A nanobody against the cell division protein ZapA

The target was ZapA from Alphaproteobacteria, with the sequence: MAKVNITINGRRYALGCDDGEEERLSVLGQKLDNRIKDLANQFGQIGDLRLLVMAGITMMDELEDTDNLVEQKAERLAADVRRASEDAVNAARRQQSEASKTLLGAAKRIQSIANKIDRAQ

The starting nanobody, numbered sequentially along its chain, was: QVQLVESGGGLVQAGGSLRLSCGASGTDISLYGMGWYRQASGKQRELVASIGISGIMLYADSVKGRFTISRDNAKNTVYLQMNSLKPEDTAVYYCKARNVFSASGSEYWGQGTQVTVSS

In silico complex, binder last:
């Protein structure tokens, strides 16, 4: 069990964390403090709790960008799967058409040979 | 009154680079989350990249590693550096500013700038 101090709007908070998480928690605390300072610059020192609530709401609003990116990725993956599926079907149809042409050609050659045999008699 | 003006679009060959700029007036962009969106003909507008007030950056998978968003609060400008451009990047690119607590409005959009990538 480790501890780290973070400063939010000039007030220090001691937080417990797993060993090895100290630097990460300090970085996250600094990012939160930056958001609080930006809100305080915009609205004044209206109280730590109110500033924290506003920072939280802003972060929740920004999470919509993450949701949009997840949705966009899902749509691209679905489109890629559909296109690969269509390409495979079209390739199979082309192979089938070429096989049919080959078989038809062989059938015509066999018939021609058969016709020549009949005429020689 | 808040205005966003995009610039830097144009015609470029595949594999090329462009740098888009979004200049703001009537507000301080340090108070806003900023984003770049694009809309190809016949498609929905999609998020390309965003940069939060505290500098957290998000990118669409289709552009990750090729595009870089940045902001210069002193110049009141946000940028999108676009490298290794592909024909599928062809679109109108829009700048967006968002702050849910802004007294003058929570969301602003630019007029857009056309980017065309030829094969």
């Amino acid at each position: 069990m480790a501890k780290v101090n973070i400063t939010i709007n000039g007030r220090r908070y001691a937080l417990g964390c797993d060993d090895g998480e100290e630097e990460r928690l300090s970085v996250l605390g600094q990012k939160l403090d930056n958001r609080i300072k930006d809100l305080a610059n915009q609205f004044g020192q209206i109280g730590d709790l109110r500033l924290l609530v506003m920072a939280g709401i802003t972060m929740m609003d920004e999470l919509e960008d993450t949701d949009n990116l997840v949705e966009q990725k899902a749509e691209r993956l679905a489109a890629d799967v559909r296109r690969a599926s269509e390409d495979a079907v079209n390739a199979a149809r082309r192979q089938q058409s070429e096989a049919s042409k080959t078989l038809l050609g062989a059938a015509k050659r066999i018939q021609s040979i058969a016709n020549k045999i009949d005429r020689a008699q | 009154q808040v205005q966003l003006v995009e610039s830097g679009g144009g015609l470029v060959q595949a594999g090329g680079s462009l740098r888009l700029s979004c200049g703001a007036s009537g507000t301080d962009i340090s108070l806003y989350g900023m984003g770049w969106y694009r809309q190809a003909s016949g498609k929905q507008r999609e998020l390309v990249a965003s940069i939060g007030i505290s500098g957290i950056m998000l990118y669409a998978d289709s552009v990750k590693g090729r595009f870089t968003i940045s902001r210069d609060n002193a110049k009141n400008t946000v940028y999108l550096q676009m490298n290794s451009l592909k024909p599928e990047d062809t679109a109108v690119y829009y700048c967006k500013a968002r702050n849910v607590f802004s007294a003058s409005g929570s969301e602003y959009w630019g007029q857009g700038t056309q980017v065309t990538v030829s094969s």

All structures and binding effects described here were computed rather than measured.

The first mutant put tyrosine in place of the nanobody's Ser50, a CDR2 residue hydrogen-bonded to target Asp65. It came out far behind the starting design in the prediction, with no reliable bound arrangement. Tyrosine also has a hydroxyl, but at the end of a bulky ring, which probably could not fit where serine reached the carboxylate.

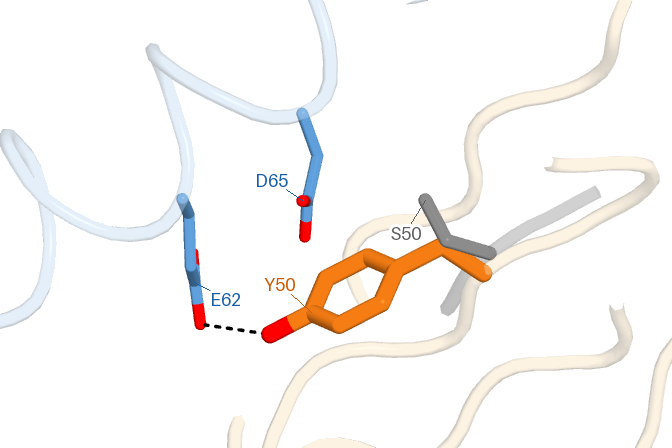
Tyrosine in place of Ser50 near target Glu62 and Asp65, with the old side chain gray, the new one orange and target residues blue. Only one of the repeated predictions is pictured each time, with dashes for its possible hydrogen bonds; a bond that most other predictions lack is treated as absent in the text.

The next mutant had arginine in place of Ser50, histidine in place of Ile53 and methionine in place of Phe101. Ile53, in CDR2, had rested against target Asp38, and Phe101, in CDR3, against target Phe43, Met54 and Ile57. These substitutions were predicted to impair binding, and the complex was poorly defined. Arginine complements Asp65 in charge but may have been too long, while flexible methionine may have filled the hydrophobic patch less well than a ring.

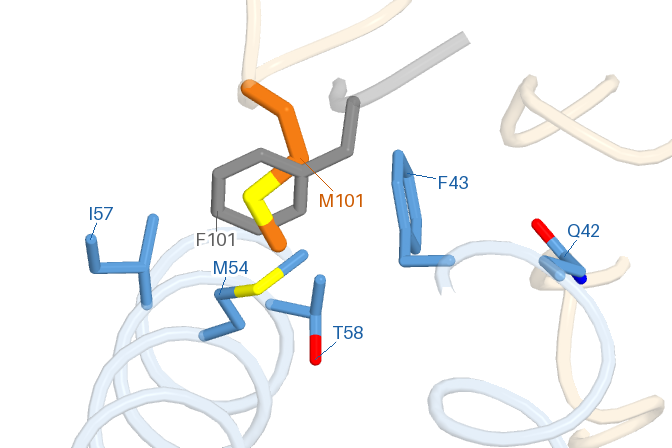
Methionine in place of Phe101, with target Phe43, Met54 and Ile57.

Serine in place of Leu31, a CDR1 residue lying against target Gln42, was combined with glycine in place of Ser50 and leucine in place of Phe101. The mutant fell behind in the prediction and could not be placed with confidence. Glycine has no hydroxyl to offer target Asp65, and leucine covers less surface than phenylalanine, so either could have contributed.

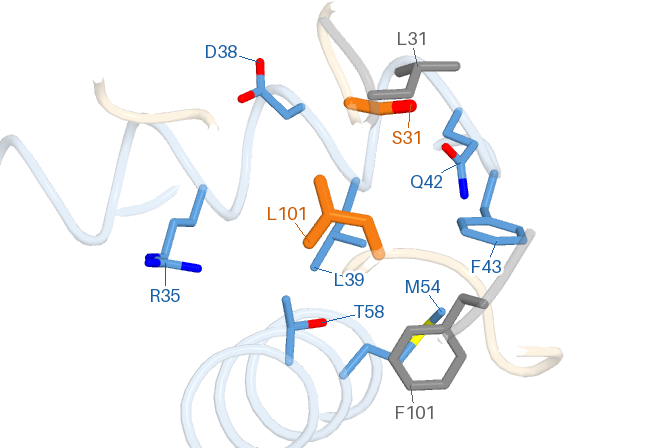
Leucine at 101 and serine at 31, overlaid on the earlier pose near target Gln42, Phe43 and Met54.

Another mutant carried aspartate in place of Ser54, phenylalanine in place of Leu58, valine in place of Lys96 and threonine in place of Phe101. In CDR2, Ser54 had grazed target Arg35 and Leu58 had leaned on target Asp65, which Lys96 of CDR3 also brushed. Binding was predicted to be severely impaired, and no dependable pose emerged. Plausible costs included a small polar residue facing the hydrophobic patch and a less positive surface facing an acidic helix.

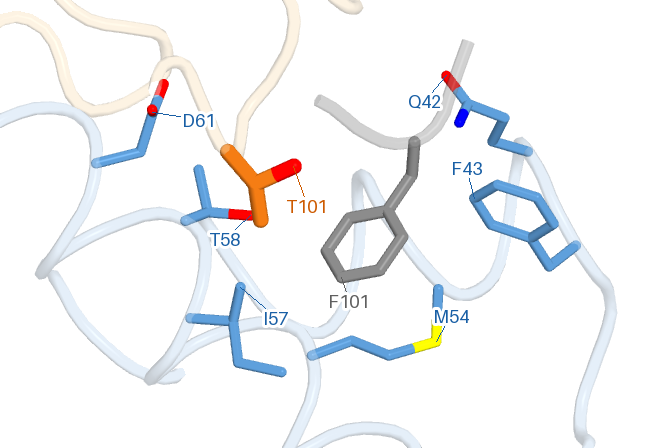
Threonine in place of Phe101, overlaid on the earlier pose beside target Phe43, Met54 and Ile57.

Arginine was then tried alone in place of Ser30, a CDR1 residue with no lasting target contact. The prediction was essentially unchanged, and the starting sequence remained the working design. Arginine found no steady partner either, presumably staying in solvent in this pose.

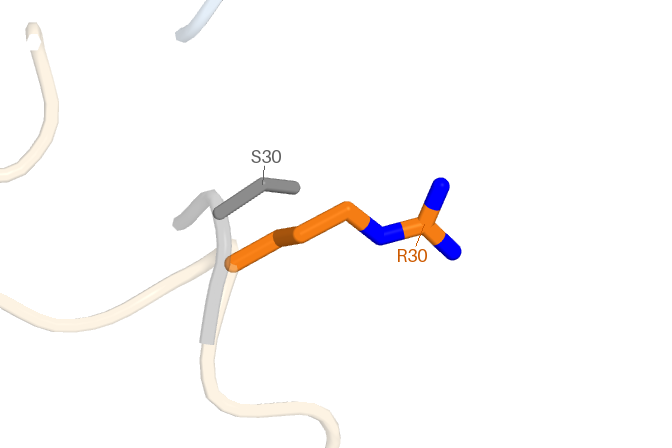
Arginine in place of Ser30, with no target residue close enough to be drawn.

Tyrosine in place of Ser54 came with valine in place of Leu58, threonine in place of Tyr59 and lysine in place of Arg98. Tyr59, in CDR2, had only skimmed target Leu69, whereas Arg98, in CDR3, had lain against target Asp61 and formed a salt bridge with it. This mutant came out behind in the prediction, its position uncertain. Lysine keeps the charge but lacks arginine's broad hydrogen-bonding group, one possible cost among several.

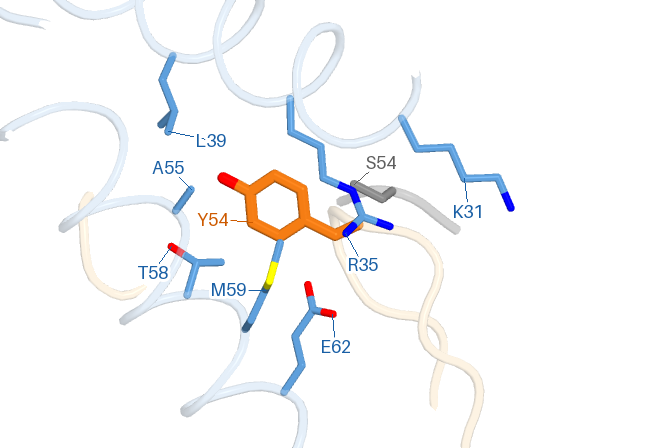
Tyrosine in place of Ser54, near target Arg35, Leu39 and Glu62.

The following mutant had glycine in place of Ser50, threonine in place of Ser54, aspartate in place of Leu58 and proline in place of Phe101, altering residues that met target Asp65, Arg35 and the hydrophobic patch. It trailed far behind in the prediction and gave no trustworthy complex. The new aspartate may have repelled target Asp65, and proline both removed the aromatic ring and constrained the CDR3 backbone.

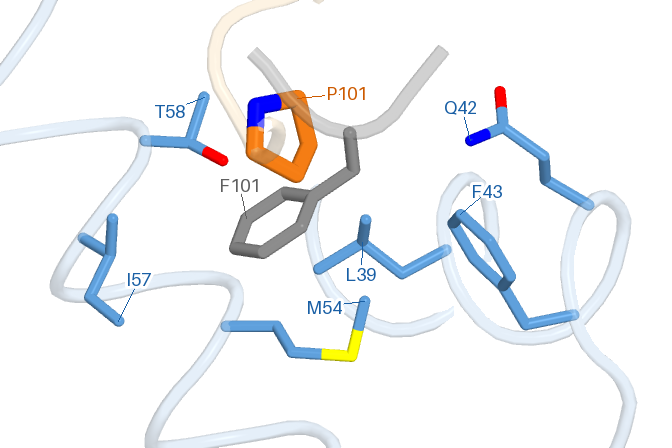
Proline in place of Phe101, overlaid on the earlier pose with target Phe43, Met54 and Ile57.

Asparagine in place of Gly52, a CDR2 residue in faint contact with target Glu62, accompanied alanine in place of Leu58 and serine in place of Arg98. Together they were predicted to impair binding greatly, leaving the pose unresolved. Serine could not keep the salt bridge to target Asp61, and alanine offered little to cover target Asp65, which may explain the result.

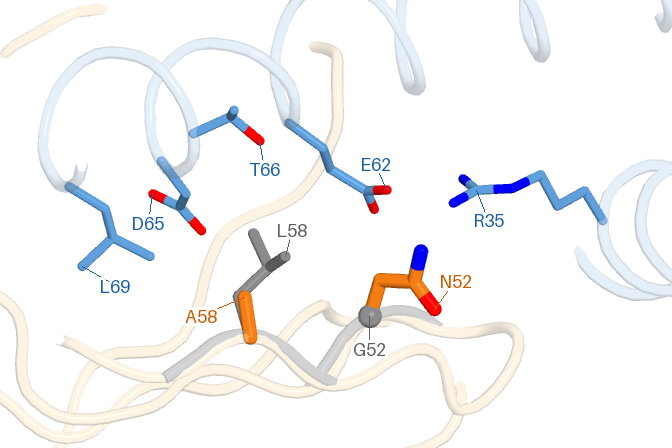
Alanine at 58 and asparagine at 52, overlaid on the earlier pose near target Glu62, Asp65 and Leu69.

Glycine in place of Leu31, by itself, removed the side chain that lay against target Gln42. The mutant came out about level in the prediction and was not adopted. Only a light touch on Gln42 remained, suggesting that the leucine's packing had been worth little.

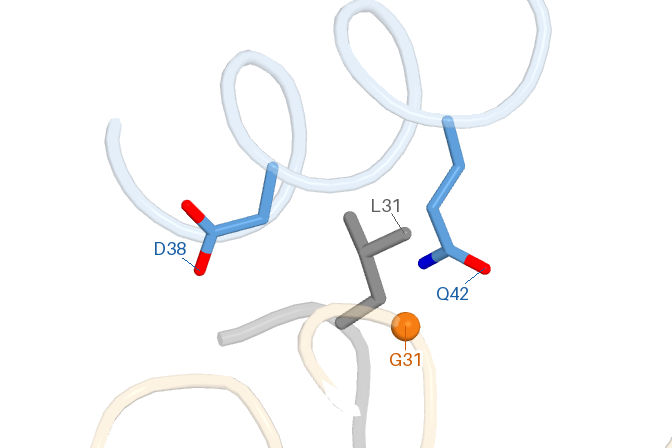
Glycine in place of Leu31, beside target Asp38 and Gln42.

Next came phenylalanine in place of each of Leu31, Leu58 and Asn99, with valine in place of Ile53. The old residues had met target Gln42, Asp65 and Asp38, with Asn99 of CDR3 hydrogen-bonded to Gln42. The prediction put this mutant behind, without a credible bound arrangement. The rings may have crowded largely polar surfaces, and phenylalanine could not reproduce asparagine's side-chain hydrogen bonding.

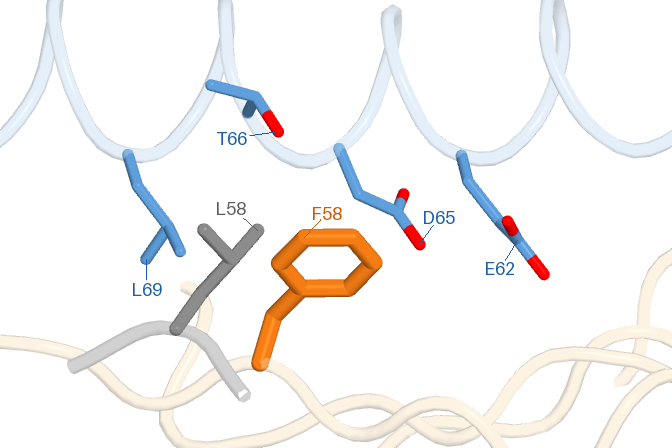
Phenylalanine in place of Leu58, near target Glu62, Asp65 and Leu69.

Asparagine in place of Leu31, tyrosine in place of Ser50 and leucine in place of Phe101 changed the residues facing target Gln42, Asp65 and the hydrophobic patch. Binding was again predicted to be impaired, with no settled pose. Tyrosine at 50 had been damaging alone and was a likely cause, although the contacts did not explain why this combination lost less.

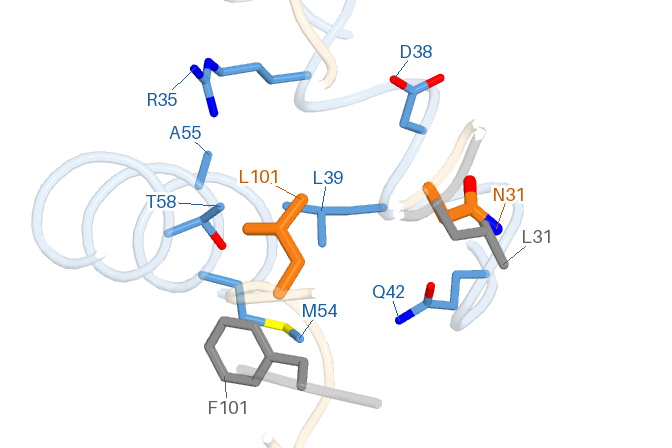
Leucine at 101 and asparagine at 31, overlaid on the earlier pose near target Gln42, Met54 and Thr58.

Alanine was tried in place of Val100, a CDR3 residue loosely touching target Ile57, Thr58 and Asp61. This substitution was predicted to improve binding, and the mutant became the working design. Ala100 packed against target Asp61, the nanobody's Ile56 reached target Glu62, Arg98 added a salt bridge to target Glu64, and Phe101 met target Thr58. With these particular neighbors, the smaller side chain seemed to let the loops settle differently against the helix.

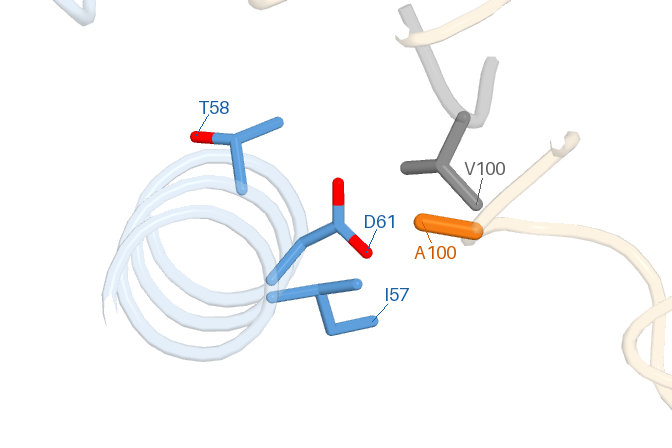
Alanine in place of Val100, facing target Ile57, Thr58 and Asp61.

On that background, a mutant had glycine in place of Leu31, threonine in place of Ser54, valine in place of Leu58 and valine in place of Ala100. Leu31 now lay on target Phe43, Ser54 grazed target Arg35, Asp38 and Glu62, and Leu58 and Ala100 rested on target Asp65 and Asp61. It came out behind in the prediction. Thr54 packed on target Arg35 and Val58 on target Leu69, but Gly31 and Val100 made only light contact. Although Arg98 and Phe101 regained packing on target Asp61 and Phe43, the recently acquired contacts with target Glu62, Glu64 and Thr58 disappeared, suggesting a return toward the earlier fit.

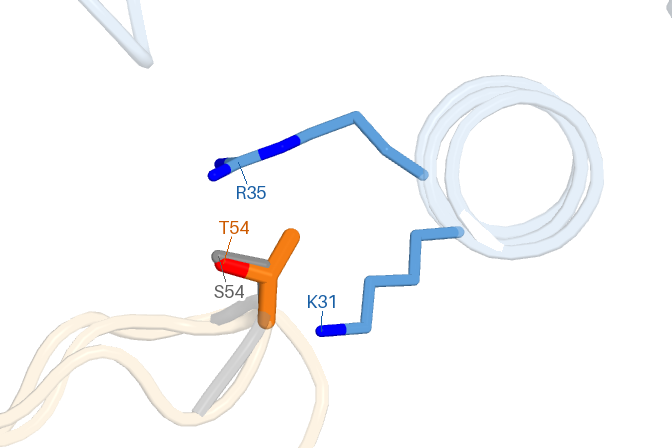
Threonine in place of Ser54 near target Lys31 and Arg35, with the old binder overlaid on the new pose.

Serine in place of Leu31, alanine in place of Ser54 and methionine in place of Tyr59 were joined by leucine in place of Arg98. In the working design, that arginine formed salt bridges with target Asp61, Glu64 and Asp65. The predicted impairment was large, and no convincing complex formed. An uncharged side chain in this acidic cluster was the likeliest cause, though it was not tested alone.

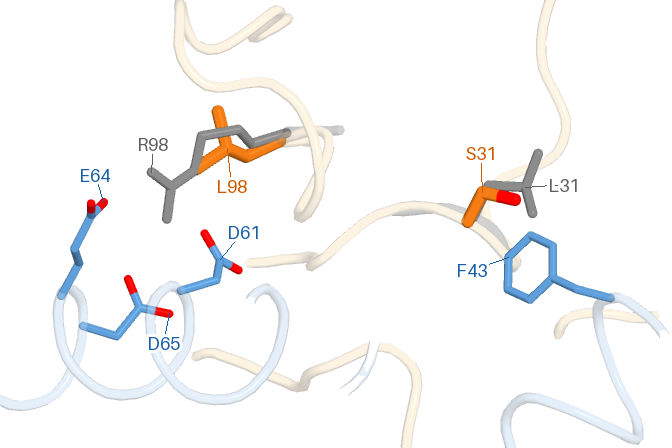
Leucine at 98 and serine at 31, overlaid on the earlier pose with target Phe43, Asp61, Glu64 and Asp65.

A mutant confined to CDR2 had serine in place of Gly52, valine in place of Ser54 and valine in place of Ile56. Gly52 had lacked a steady contact, Ser54 had touched the target only lightly, and Ile56 had lain on target Glu62. It came out ahead in the prediction, and all three substitutions entered the working design. Ser52 packed against and hydrogen-bonded to target Glu62, Val54 packed on target Asp38 and Leu39, and Val56 kept the Glu62 contact. A small hydrogen-bond donor and a compact hydrophobe probably filled underused space, though their contributions could not be separated.

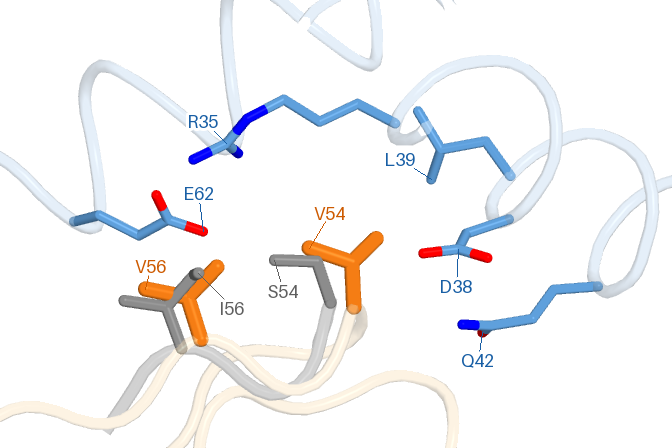
Valine at 54 and 56, with target Asp38, Leu39 and Glu62.

Glycine in place of Leu31 was then paired with asparagine in place of Ser50 and lysine in place of Ile53. By now Ile53 nestled among target Leu39, Phe43 and Thr58 and shared a backbone hydrogen bond with target Gln42. The mutant dropped far behind in the prediction and had no well-defined pose. Lysine may have brought a charge into a mostly nonpolar recess, and asparagine may have disturbed serine's short link to target Asp65.

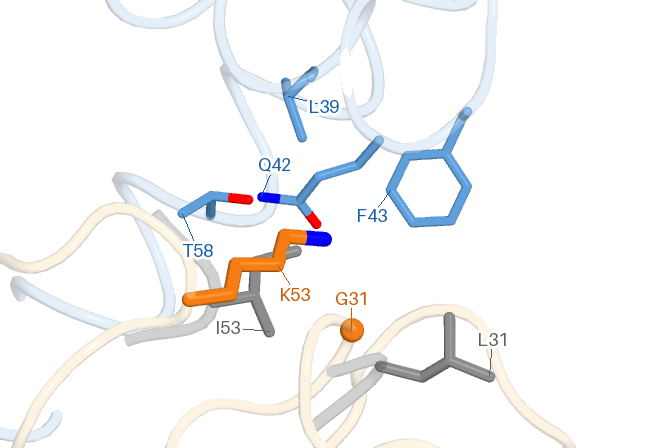
Lysine at 53 and glycine at 31, near target Leu39, Gln42, Phe43 and Thr58.

Another mutant used glycine in place of Ser30, alanine in place of Leu31, tryptophan in place of Val56 and phenylalanine in place of Tyr59. The old residues had touched target Gln42, Phe43, Glu62 and Leu69, respectively. The combination was predicted to impair binding. Each position kept its partner, but the nanobody's framework Leu47 lost target Asn68, and Phe101 lost target Thr58. The bulky tryptophan may have shifted the nanobody, though the local contacts gave no clear explanation.

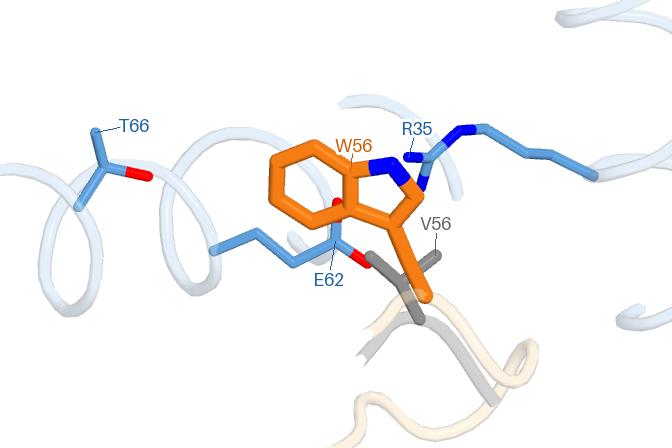
Tryptophan in place of Val56, near target Arg35, Glu62 and Thr66.

Leucine in place of Ser50 and histidine in place of Ser52 replaced the hydroxyls bonded to target Asp65 and Glu62, alongside leucine in place of Tyr59 near target Leu69. This mutant came out far behind in the prediction. Leu50 merely packed on Asp65, His52 lay on Glu62 and bonded to Asp65 instead, and Leu59 still skimmed Leu69. Leu47 lost its packing on target Asp65 and Asn68, and Arg98 its salt bridge to target Glu64, as though the larger side chains had wedged the surfaces apart.

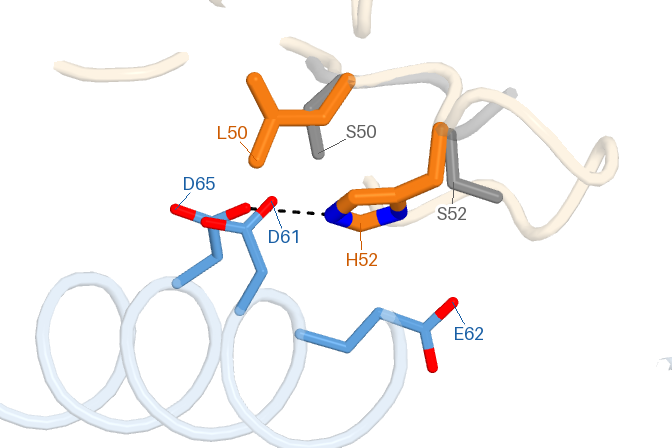
Histidine at 52 and leucine at 50, facing target Asp61, Glu62 and Asp65.

A further mutant carried arginine in place of Ser30, glycine in place of Leu31, valine in place of Ile53 and valine in place of Ala100. Ser30 had brushed target Gln42, Leu31 had covered target Phe43, Ile53 had occupied the neighboring recess, and Ala100 had lain on target Asp61. The substitutions were predicted to improve binding and were all kept. Arg30 hydrogen-bonded to the backbone of target Gln42, and Val53 retained its backbone bond to that residue and its packing on target Thr58. Val100 now sat firmly on target Ile57, Thr58 and Asp61. Gly31 only grazed target Phe43, but Phe101 packed on it, and Val54 reached target Arg35. Because Arg30 and Gly31 had each been neutral, and alanine had once outperformed Val100, the gain probably depended on their new surroundings, with trimming at 31 and 53 perhaps making room.

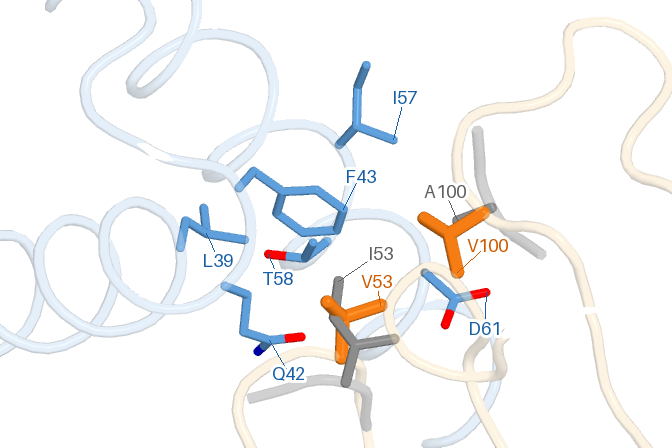
Valine at 53 and 100, with target Gln42, Ile57, Thr58 and Asp61.

That mutant was the best design overall, far ahead of the start in the prediction, with a modelled interface of moderate confidence. Its sequence was: QVQLVESGGGLVQAGGSLRLSCGASGTDIRGYGMGWYRQASGKQRELVASISVVGVMLYADSVKGRFTISRDNAKNTVYLQMNSLKPEDTAVYYCKARNVFSASGSEYWGQGTQVTVSS

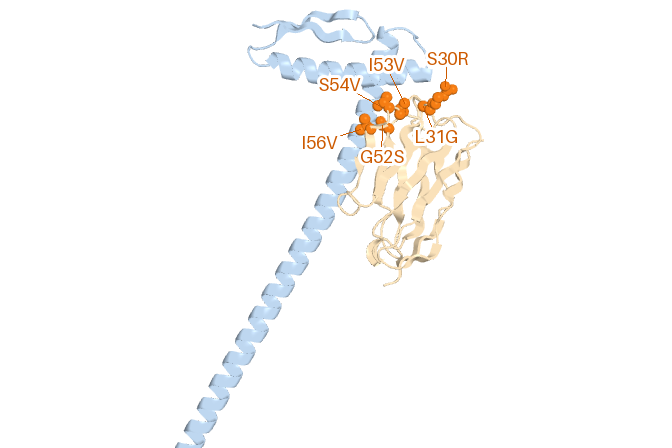
The final complex, with the target pale blue, the nanobody pale orange and side chains that differ from the start as orange spheres.

The predictions favored a binder that served both the acidic and the hydrophobic parts of ZapA's helices. Arg98 bridged target Asp61, Glu64 and Asp65, while small hydroxyl-bearing residues at 50 and 52 bonded to target Asp65 and Glu62, flanked by Val56 and Leu58. The aromatic Phe101 covered target Phe43, Met54, Ile57 and Thr58. Compact valines at 53, 54 and 100 completed the packing, and Arg30 reached the backbone of target Gln42, though the preferences at 30 and 100 depended on context. In the unchanged framework, Leu47 lay on target Asp65, Asn68 and Leu69, and the nanobody's Glu46 and Asp61 paired with target Arg76 and Lys73.

The predictions disfavored bulk at position 50 most directly. Mutants that replaced Arg98, Phe101 or Leu58, put larger residues than serine at 52 or a tryptophan at 56, or introduced lysine at 53 also fell behind, although always with other substitutions present. Position 31, by contrast, needed no side chain at all.